The target is a T9SS C-terminal target domain-containing protein from Mariniphaga sediminis.

Target sequence: MVFFSSASQKIQMRANDQDGTMAVSLFSPGGQLVRQNTLRSTGRNGLVDIFCTRGLSPGLYLVAIEMEKEIQCSKIVIFK

Starting antibody Fv, numbered sequentially along each chain: VH: EVQLVESGGGLVQPGGSLRLSCAASGYDYNVGAMHWVRQAPGKGLEWVGYNYPAIDISNYNEKFKGRFTISSDKSKNTAYLQMNSLRAEDTAVYYCSRQELLGNIFYWGQGTLVTVSS VL: DIQMTQSPSSLSASVGDRVTITCRASQASSNNRAWYQQKPGKAPKLLIYSTSSLHTGVPSRFSGSGSGTDFTLTISSLQPEDFATYYCQEDYNFRLTFGQGTKVEIK

This is the structural model for those sequences.
């Protein structure tokens, strides 16, 4: 699950039991790729920071998470 | 095995339009980005833009914005490059190239030639 | 906008020579750097990805290195099939930039 934390100004993911490398991408409301990162999921439960949202305008963003054979997409509202 | 096959190139008059296709196979089309890159005769490689099929977003080199449109048809595993208002300087071989994000590996088609001439 | 300066634009070398081709980016941006070989009438062939990783099937005489703004392709012992044009590439947020190319010719 992917969500925005206004308190920390971060986009976070709840890590589950899947272990592996992920490519994460953040698209702005205008469709521009504004952040991209490669993360390793450890399979431990908990919150993983995937993007810092400082310097980003409020609005609706798209998060894409790619794993070796699959992709997950989420809409996230960023606000201050 | 990843395979990319471009088609749709040919001779077109200045001011004309042409749509190129890139048929993809050997992987889940929704995973990764699809780029278009061109090469004018005797010149280097020039990035045109990409489509990210998973969320159907396209972005362009500013040089081509407004004249070229990049899209995908996921049901056919096919990317498209629609070129409008063509000029002689658009004469080039056009390649599609699939970017695999986890390794940052690029796979290339063989290219299709577009000639813009009276 | 990242500018890529590739040097030299051409070079002449003999079979067995050590060849080094350099690219300089205008800014230090990422590790997403690649090198391609291209022969006339053919699509670019990927040699090196992620700055220094050798692509499957590429001979071990090819190597890539670099950090910051500068990165290089080295051919340790040039072979007859290596006479071609070489391009560097950078990927920044899915936006691709290519060097101008280096033509490697037989001396």
């Amino acid at each position: 699950m992917v969500f925005f934390s206004s308190a920390s100004q971060k986009i976070q993911m709840r890590a589950n039991d899947q272990d592996g490398t992920m490519a994460v991408s953040l698209f702005s409301p205008g469709g521009q790729l504004v952040r991209q990162n490669t993360l390793r999921s450890t399979g431990r439960n908990g919150l993983v920071d995937i993007f810092c949202t400082r310097g980003l305008s409020p609005g609706l963003y798209l998060v894409a998470i790619e794993m070796e054979k699959e992709i997950q997409c989420s809409k996230i509202v960023i606000f201050k | 095995e990843v395979q990319l096959v471009e088609s749709g190139g040919g001779l077109v008059q200045p001011g004309g339009s042409l749509r190129l296709s890139c048929a993809a196979s050997g992987y889940d089309y929704n995973v990764g980005a699809m780029h278009w890159v061109r090469q004018a005769p005797g010149k280097g490689l020039e990035w045109v833009g990409y489509n990210y099929p998973a969320i159907d977003i396209s972005n362009y080199n500013e040089k081509f914005k407004g004249r070229f449109t990049i899209s995908s048809d996921k049901s056919k595993n096919t990317a498209y490059l629609q070129m409008n208002s063509l000029r002689a300087e658009d004469t080039a071989v056009y390649y599609c190239s699939r970017q695999e994000l986890l390794g940052n590996i690029f796979y290339w088609g063989q290219g299709t030639l577009v000639t813009v001439s009276s | 906008d990242i500018q890529m300066t590739q040097s030299p634009s051409s070079l002449s070398a003999s079979v067995g020579d050590r060849v080094t081709i350099t690219c300089r980016a205008s800014q230090a941006s990422s590790n997403n750097r690649a090198w391609y070989q291209q022969k006339p009438g053919k699509a670019p062939k990927l040699l090196i990805y992620s700055t220094s990783s050798l692509h499957t099937g590429v001979p071990s005489r090819f190597s890539g290195s670099g950090s910051g703004t500068d990165f290089t392709l080295t051919i340790s012992s040039l072979q007859p099939e290596d006479f071609a044009t070489y391009y560097c590439q950078e990927d920044y947020n899915f936006r691709l930039t290519f060097g101008q190319g280096t033509k490697v010719e037989i001396k």

Every structure and outcome here is a computed prediction, unverified by experiment.

## Round 1: VH I55E

How does VH I55E affect binding?

Prediction: Greatly reduced binding. In the starting design, VH Ile55 of CDR-H2 rests against target Phe27, Leu62 and Cys73. With glutamate, no reliable pose emerges, probably because burying a charge on this hydrophobic patch is costly. The start remains the running best.

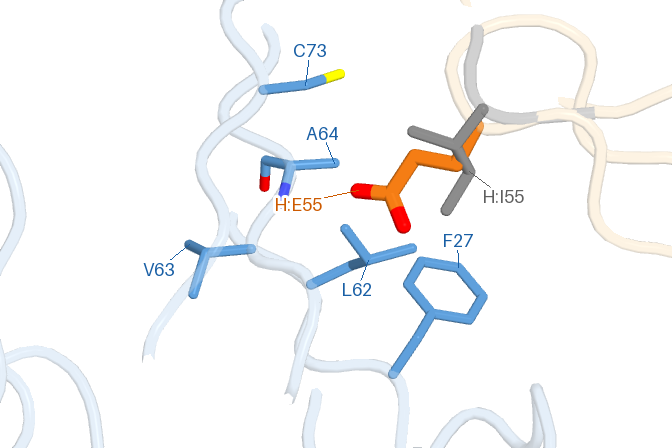
VH I55E overlaid on the earlier pose near target Phe27, Leu62 and Cys73, with the old side chain gray, the new orange and the target blue. Only one of the repeated predictions is pictured each time, with dashes for its possible hydrogen bonds; only those that persist from model to model count as bonds in the text.

## Round 2: VH G32F, VH I55L, VL R95G

Would a variant with VH G32F, VH I55L and VL R95G outcompete the running best?

Prediction: No, it would lose badly. VH Gly32 in CDR-H1 normally hydrogen-bonds through its backbone to target Glu66, while VL Arg95 only grazes target Gln32. The variant finds no convincing placement. Crowding by phenylalanine is plausible, but no substitution is isolated.

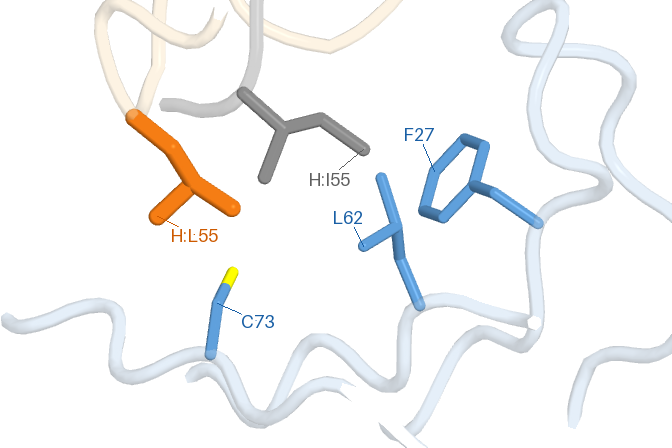
VH I55L beside target Phe27, Leu62 and Cys73.

## Round 3: VH Y52E

True or false: VH Y52E would impair recognition?

Prediction: True, severely. VH Tyr52 lies against target Phe27, Ala64, Glu66 and Ile71, and hydrogen-bonds to Glu66. Glutamate removes the ring and would bring like charges together, which may explain why the model cannot settle on a complex.

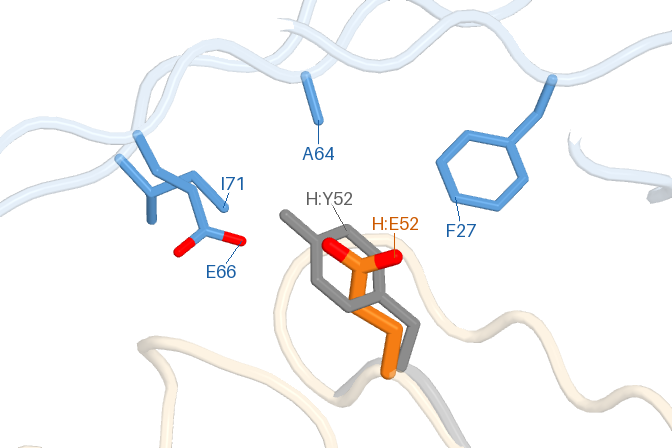
VH Y52E overlaid on the earlier pose near target Phe27, Ala64, Glu66 and Ile71.

## Round 4: VH N59T, VL N93H, VL F94S

Which binds more tightly, the running best or a variant with VH N59T, VL N93H and VL F94S?

Prediction: Neither; they look equivalent. VH Thr59 loses asparagine's hydrogen bonds to target Gly31 and Gln32. In CDR-L3, Ser94 barely reaches the target Leu33 that phenylalanine covered, but His93 extends from Leu33 to Val34. Gains and losses may cancel, and nothing is kept.

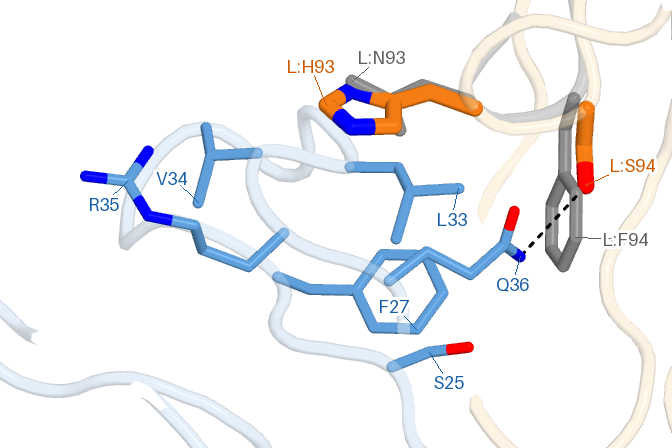
VL N93H and F94S near target Leu33, Val34 and Gln36.

## Round 5: VH N59H, VH L101Q

Do VH N59H and VH L101Q make the antibody stick better?

Prediction: No, binding worsens. VH His59 keeps the hydrogen bond to target Gly31's backbone but loses the one to Gln32. In CDR-H3, Gln101 retains leucine's contacts with target Ala23 and Glu66 and adds a hydrogen bond to Ser25. These exchanges do not clearly explain the decline.

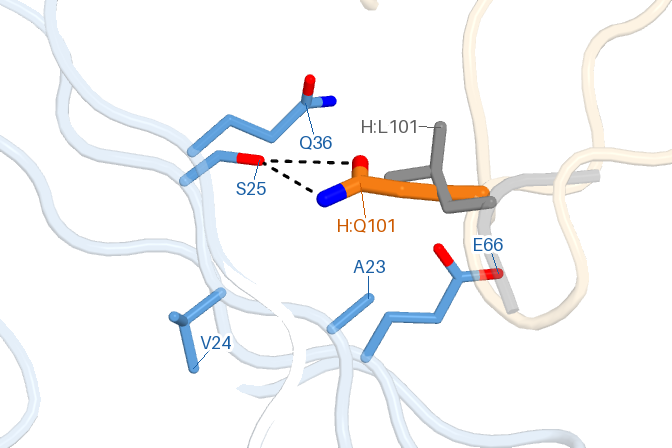
VH L101Q near target Ala23, Ser25 and Glu66.

## Round 6: VH A54I

What does VH A54I do to the strength of the complex?

Prediction: Weakens it. Both alanine and isoleucine touch only target Ile71. The extra bulk finds no new partner and may fit awkwardly in CDR-H2.

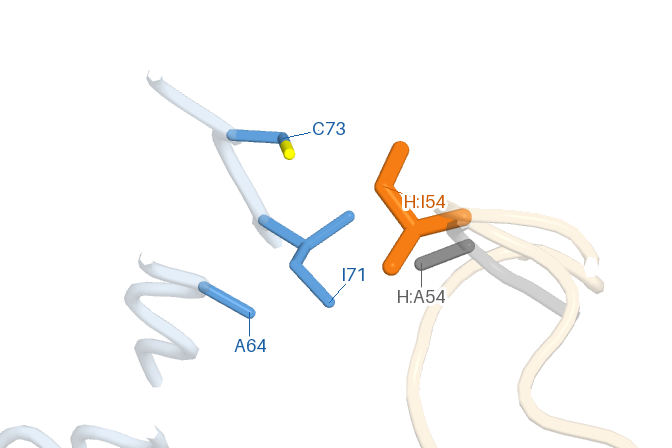
VH A54I beside target Ile71.

## Round 7: VH I55P

What is the binding consequence of VH I55P?

Prediction: Essentially unaltered binding. Proline loses target Phe27 but holds Leu62 and Cys73, suggesting that nonpolar character matters more here than exact shape. Isoleucine stays.

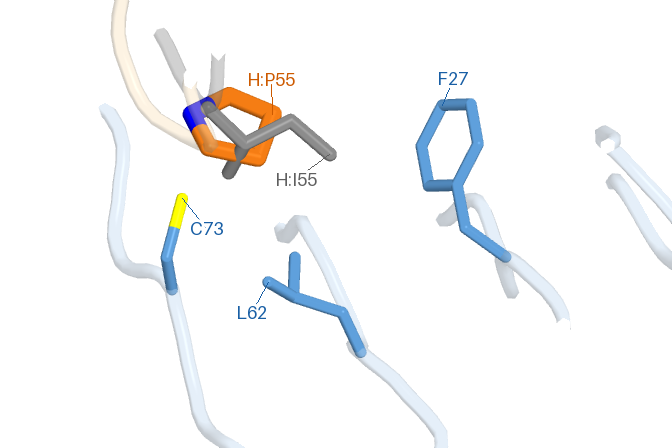
VH I55P near target Phe27, Leu62 and Cys73.

## Round 8: VH N30L

Would VH N30L outcompete the running best?

Prediction: Plausibly not; they look evenly matched. Either side chain merely brushes target Ile71, so this CDR-H1 position seems peripheral. VH Asn59 also loses its hydrogen bond to target Gln32, with little apparent cost. The start still leads.

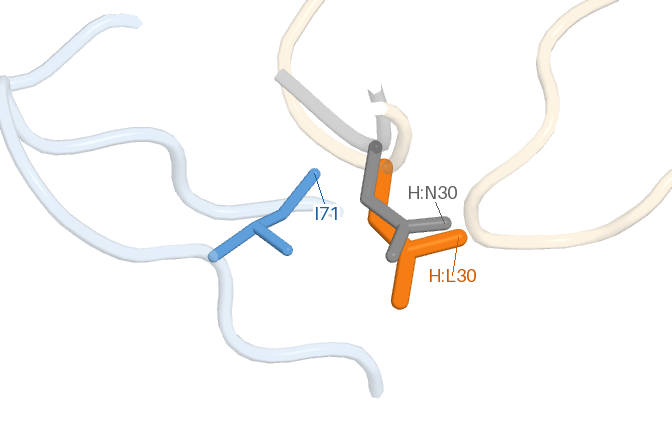
VH N30L near target Ile71.

## Round 9: VL N93R

True or false: VL N93R would impair recognition?

Prediction: False; recognition improves. Asparagine touches only target Leu33, whereas arginine also lies against Val34 and hydrogen-bonds to its backbone. That reach apparently outweighs the nearby positive charge of target Arg35. This variant becomes the running best.

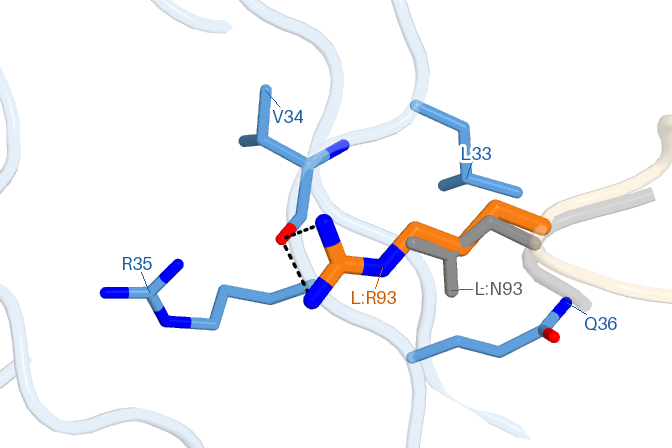
VL N93R beside target Leu33, Val34 and Arg35.

## Round 10: VH I57V, VH L101A

Which binds more tightly, the running best or a variant with VH I57V and VH L101A?

Prediction: They look about equal. VH Val57 preserves contact with target Phe27 and Gly31. VH Ala101 largely withdraws from target Ala23 and Glu66, and VL Arg93 loses its packing against target Val34. Leucine's bulk at VH 101 seems dispensable, though neither substitution is kept.

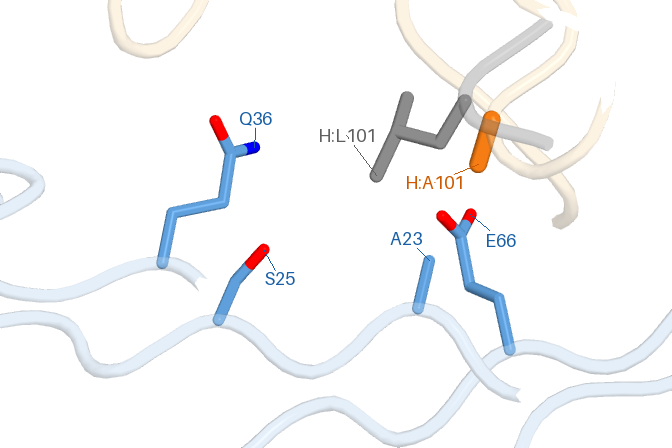
VH L101A near target Ala23 and Glu66.

## Round 11: VL R93L, VL F94L

Do VL R93L and VL F94L make the antibody stick better?

Prediction: Yes, binding improves. VL Leu93 gives up the backbone hydrogen bond but lies along target Leu33, Val34 and Arg35, without arginine's like charge. VL Leu94 still meets Leu33, while VH Leu101 loses target Ala23. Broader packing and less repulsion may explain the gain, though credit belongs to the pair. Both enter the running best.

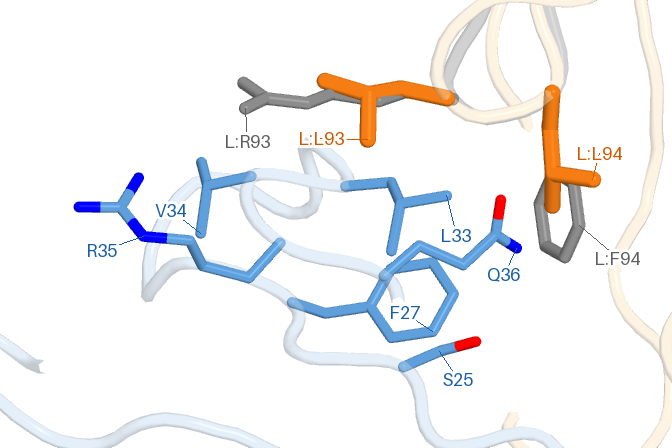
VL R93L and F94L near target Leu33, Val34 and Arg35.

## Round 12: VH G32S, VH Y52K, VL L94W

What do VH G32S, VH Y52K and VL L94W do to the complex?

Prediction: Weaken it drastically. No dependable pose remains. Two substitutions alter residues that hydrogen-bond to target Glu66, and the third adds bulk beside target Leu33. Lysine could in principle pair with glutamate, but it lacks tyrosine's broad ring. The cause cannot be pinned on one change.

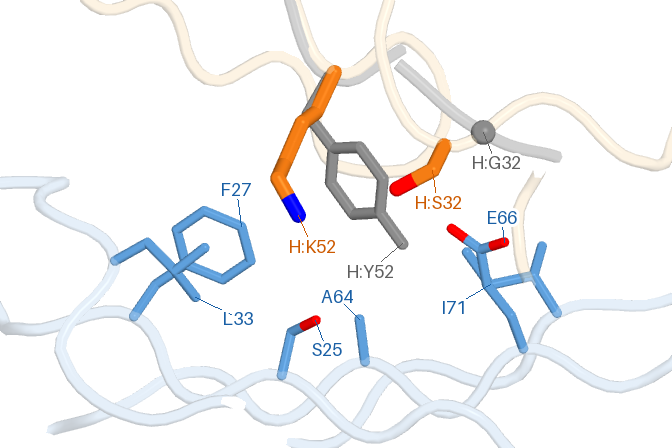
VH Y52K and G32S overlaid on the earlier pose near target Phe27, Glu66 and Ile71.

## Round 13: VH L101G, VH G103T, VL L93N

How do VH L101G, VH G103T and VL L93N affect binding?

Prediction: Greatly reduced binding. VL Asn93 retreats to target Leu33 alone. VH Gly101 trades packing against target Glu66 for a backbone hydrogen bond, and VH 103 has no lasting target contact either way. New contacts elsewhere, with target Phe27, Leu62 and Glu68, do not compensate.

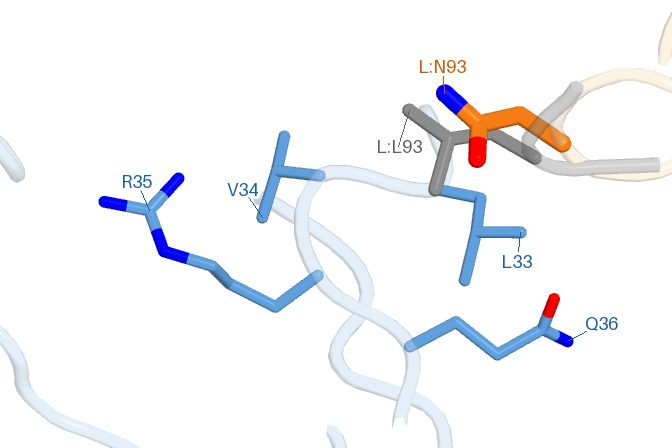
VL L93N near target Leu33, Val34 and Arg35.

## Round 14: VH G103S, VH I105V, VL L93N

Would a variant with VH G103S, VH I105V and VL L93N outcompete the running best?

Prediction: No, it would lose by a wide margin. VL Asn93 again gives up target Val34 and Arg35, while neither VH position steadily touches the target. That implicates L93N, but both rounds also replace VH Gly103, which may help shape CDR-H3.

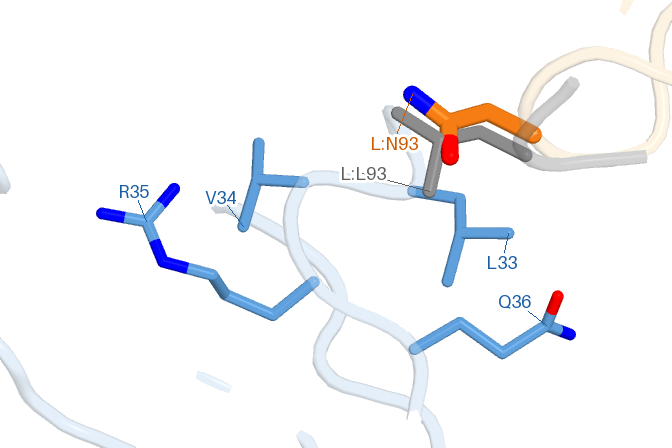
VL L93N beside target Leu33, Val34 and Arg35.

## Round 15: VH G32E

True or false: VH G32E would impair recognition?

Prediction: True, severely. The modelled complex becomes unreliable, as with phenylalanine and serine in earlier combinations. Glycine's backbone bond to target Glu66 probably needs a close approach that leaves little room for a side chain, and glutamate would add repulsion.

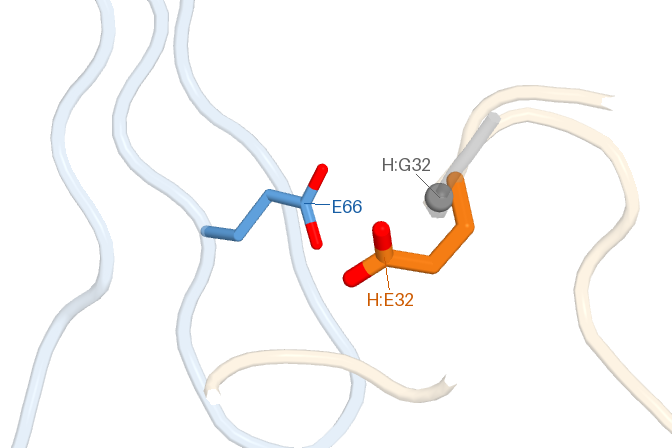
VH G32E overlaid on the earlier pose beside target Glu66.

## Round 16: VH I55L, VH L102T, VL L94M

Which binds more tightly, the running best or a variant with VH I55L, VH L102T and VL L94M?

Prediction: The variant. VH Leu55 keeps target Phe27, Leu62 and Cys73, so it is unlikely to have caused the loss in round 2. VH Thr102 retains target Thr21 and Met67, exchanging Met22 and Ala23 for Glu66. VL Met94 adds target Gln36 to Leu33. The combination wins even though VH Glu100 now sits near the like-charged target Glu68, and all three substitutions join the running best.

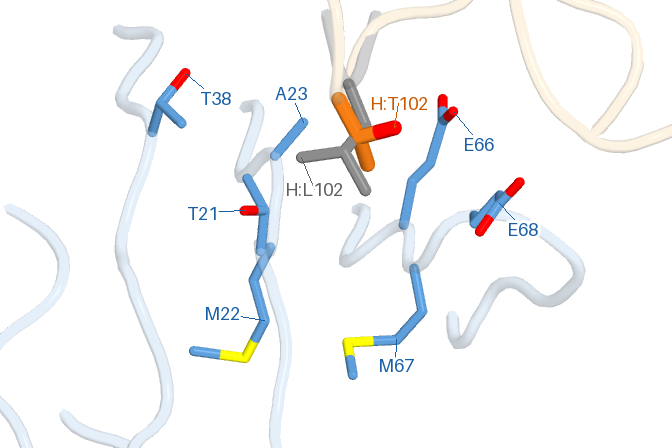
VH L102T near target Thr21, Glu66 and Met67.

## Round 17: VH V31R, VH I57Y, VH L101N

Do VH V31R, VH I57Y and VH L101N make the antibody stick better?

Prediction: No, binding becomes much worse. VH Arg31 adds hydrogen bonds to the backbone of target Met67 and Glu68, Tyr57 reaches target Leu62, and Asn101 hydrogen-bonds to target Glu66. However, VH Tyr52 loses target Ile71, and VH Asn59 its bond to target Gln32. The larger side chains may disturb the existing fit.

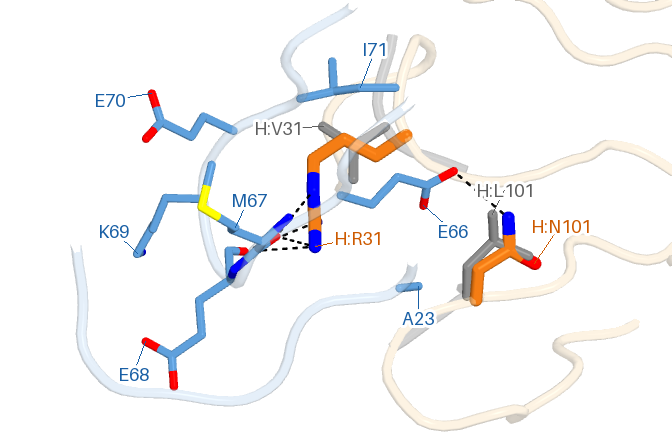
VH V31R and L101N near target Glu66, Met67 and Glu68.

## Round 18: VH I57V, VH T102R, VL L93P

What do VH I57V, VH T102R and VL L93P do to the complex?

Prediction: Weaken it. VH Val57 keeps its contacts, and Arg102 hydrogen-bonds to target Thr21's backbone and reaches Glu68. VL Pro93, however, abandons target Leu33, Val34 and Arg35 for Gln36, a plausible cost. Contacts shift elsewhere too, with VH Tyr52 again losing target Ile71, so the blame is uncertain.

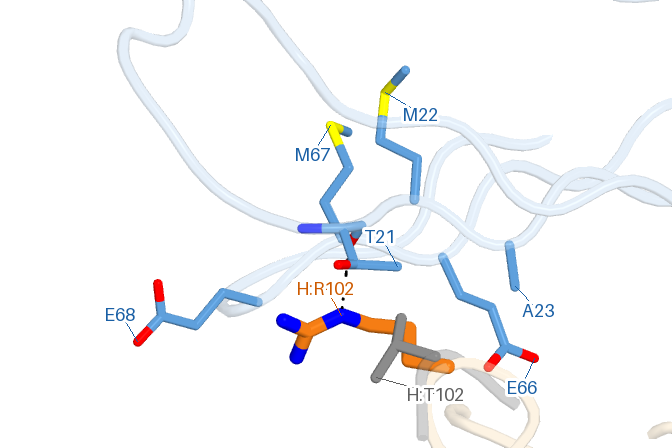
VH T102R near target Thr21, Glu66, Met67 and Glu68.

## What this target wants

The best design comes from round 16. It differs from the start by VH I55L, VH L102T, VL N93L and VL F94M, and is predicted to bind far better, with a confidently modelled interface.

Final sequence: VH: EVQLVESGGGLVQPGGSLRLSCAASGYDYNVGAMHWVRQAPGKGLEWVGYNYPALDISNYNEKFKGRFTISSDKSKNTAYLQMNSLRAEDTAVYYCSRQELTGNIFYWGQGTLVTVSS VL: DIQMTQSPSSLSASVGDRVTITCRASQASSNNRAWYQQKPGKAPKLLIYSTSSLHTGVPSRFSGSGSGTDFTLTISSLQPEDFATYYCQEDYLMRLTFGQGTKVEIK

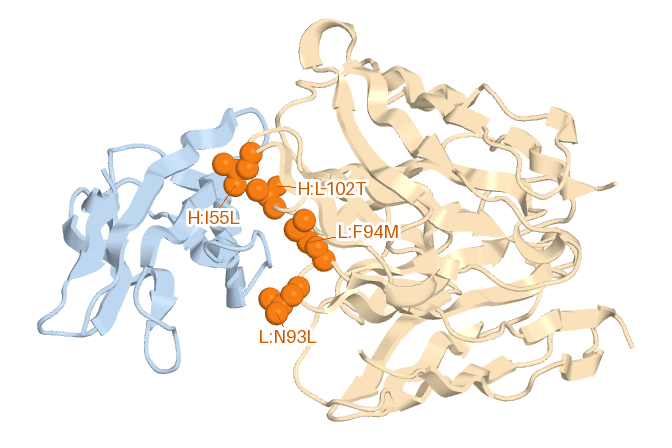
The final complex, with the target pale blue, the binder pale orange and side chains that differ from the start as orange spheres.

The predictions favor VH Gly32 and Tyr52 as hydrogen-bonding anchors on target Glu66, with the tyrosine ring covering Phe27, Ala64 and Ile71. They favor a small residue at VH 54 and a nonpolar one at VH 55, against target Phe27, Leu62 and Cys73.

At VL 93, they favor a side chain that reaches along target Leu33 to Arg35, with leucine in the best design. VL Met94 and VH Thr102 suit the neighborhoods of target Leu33 and Met67 respectively, although they were tested only in combination.

The predictions argue against glutamate at VH 32, 52 or 55, extra bulk at VH 54, and probably any side chain at VH 32. Additional hydrogen bonds are no guarantee of predicted improvement, especially when established packing is lost.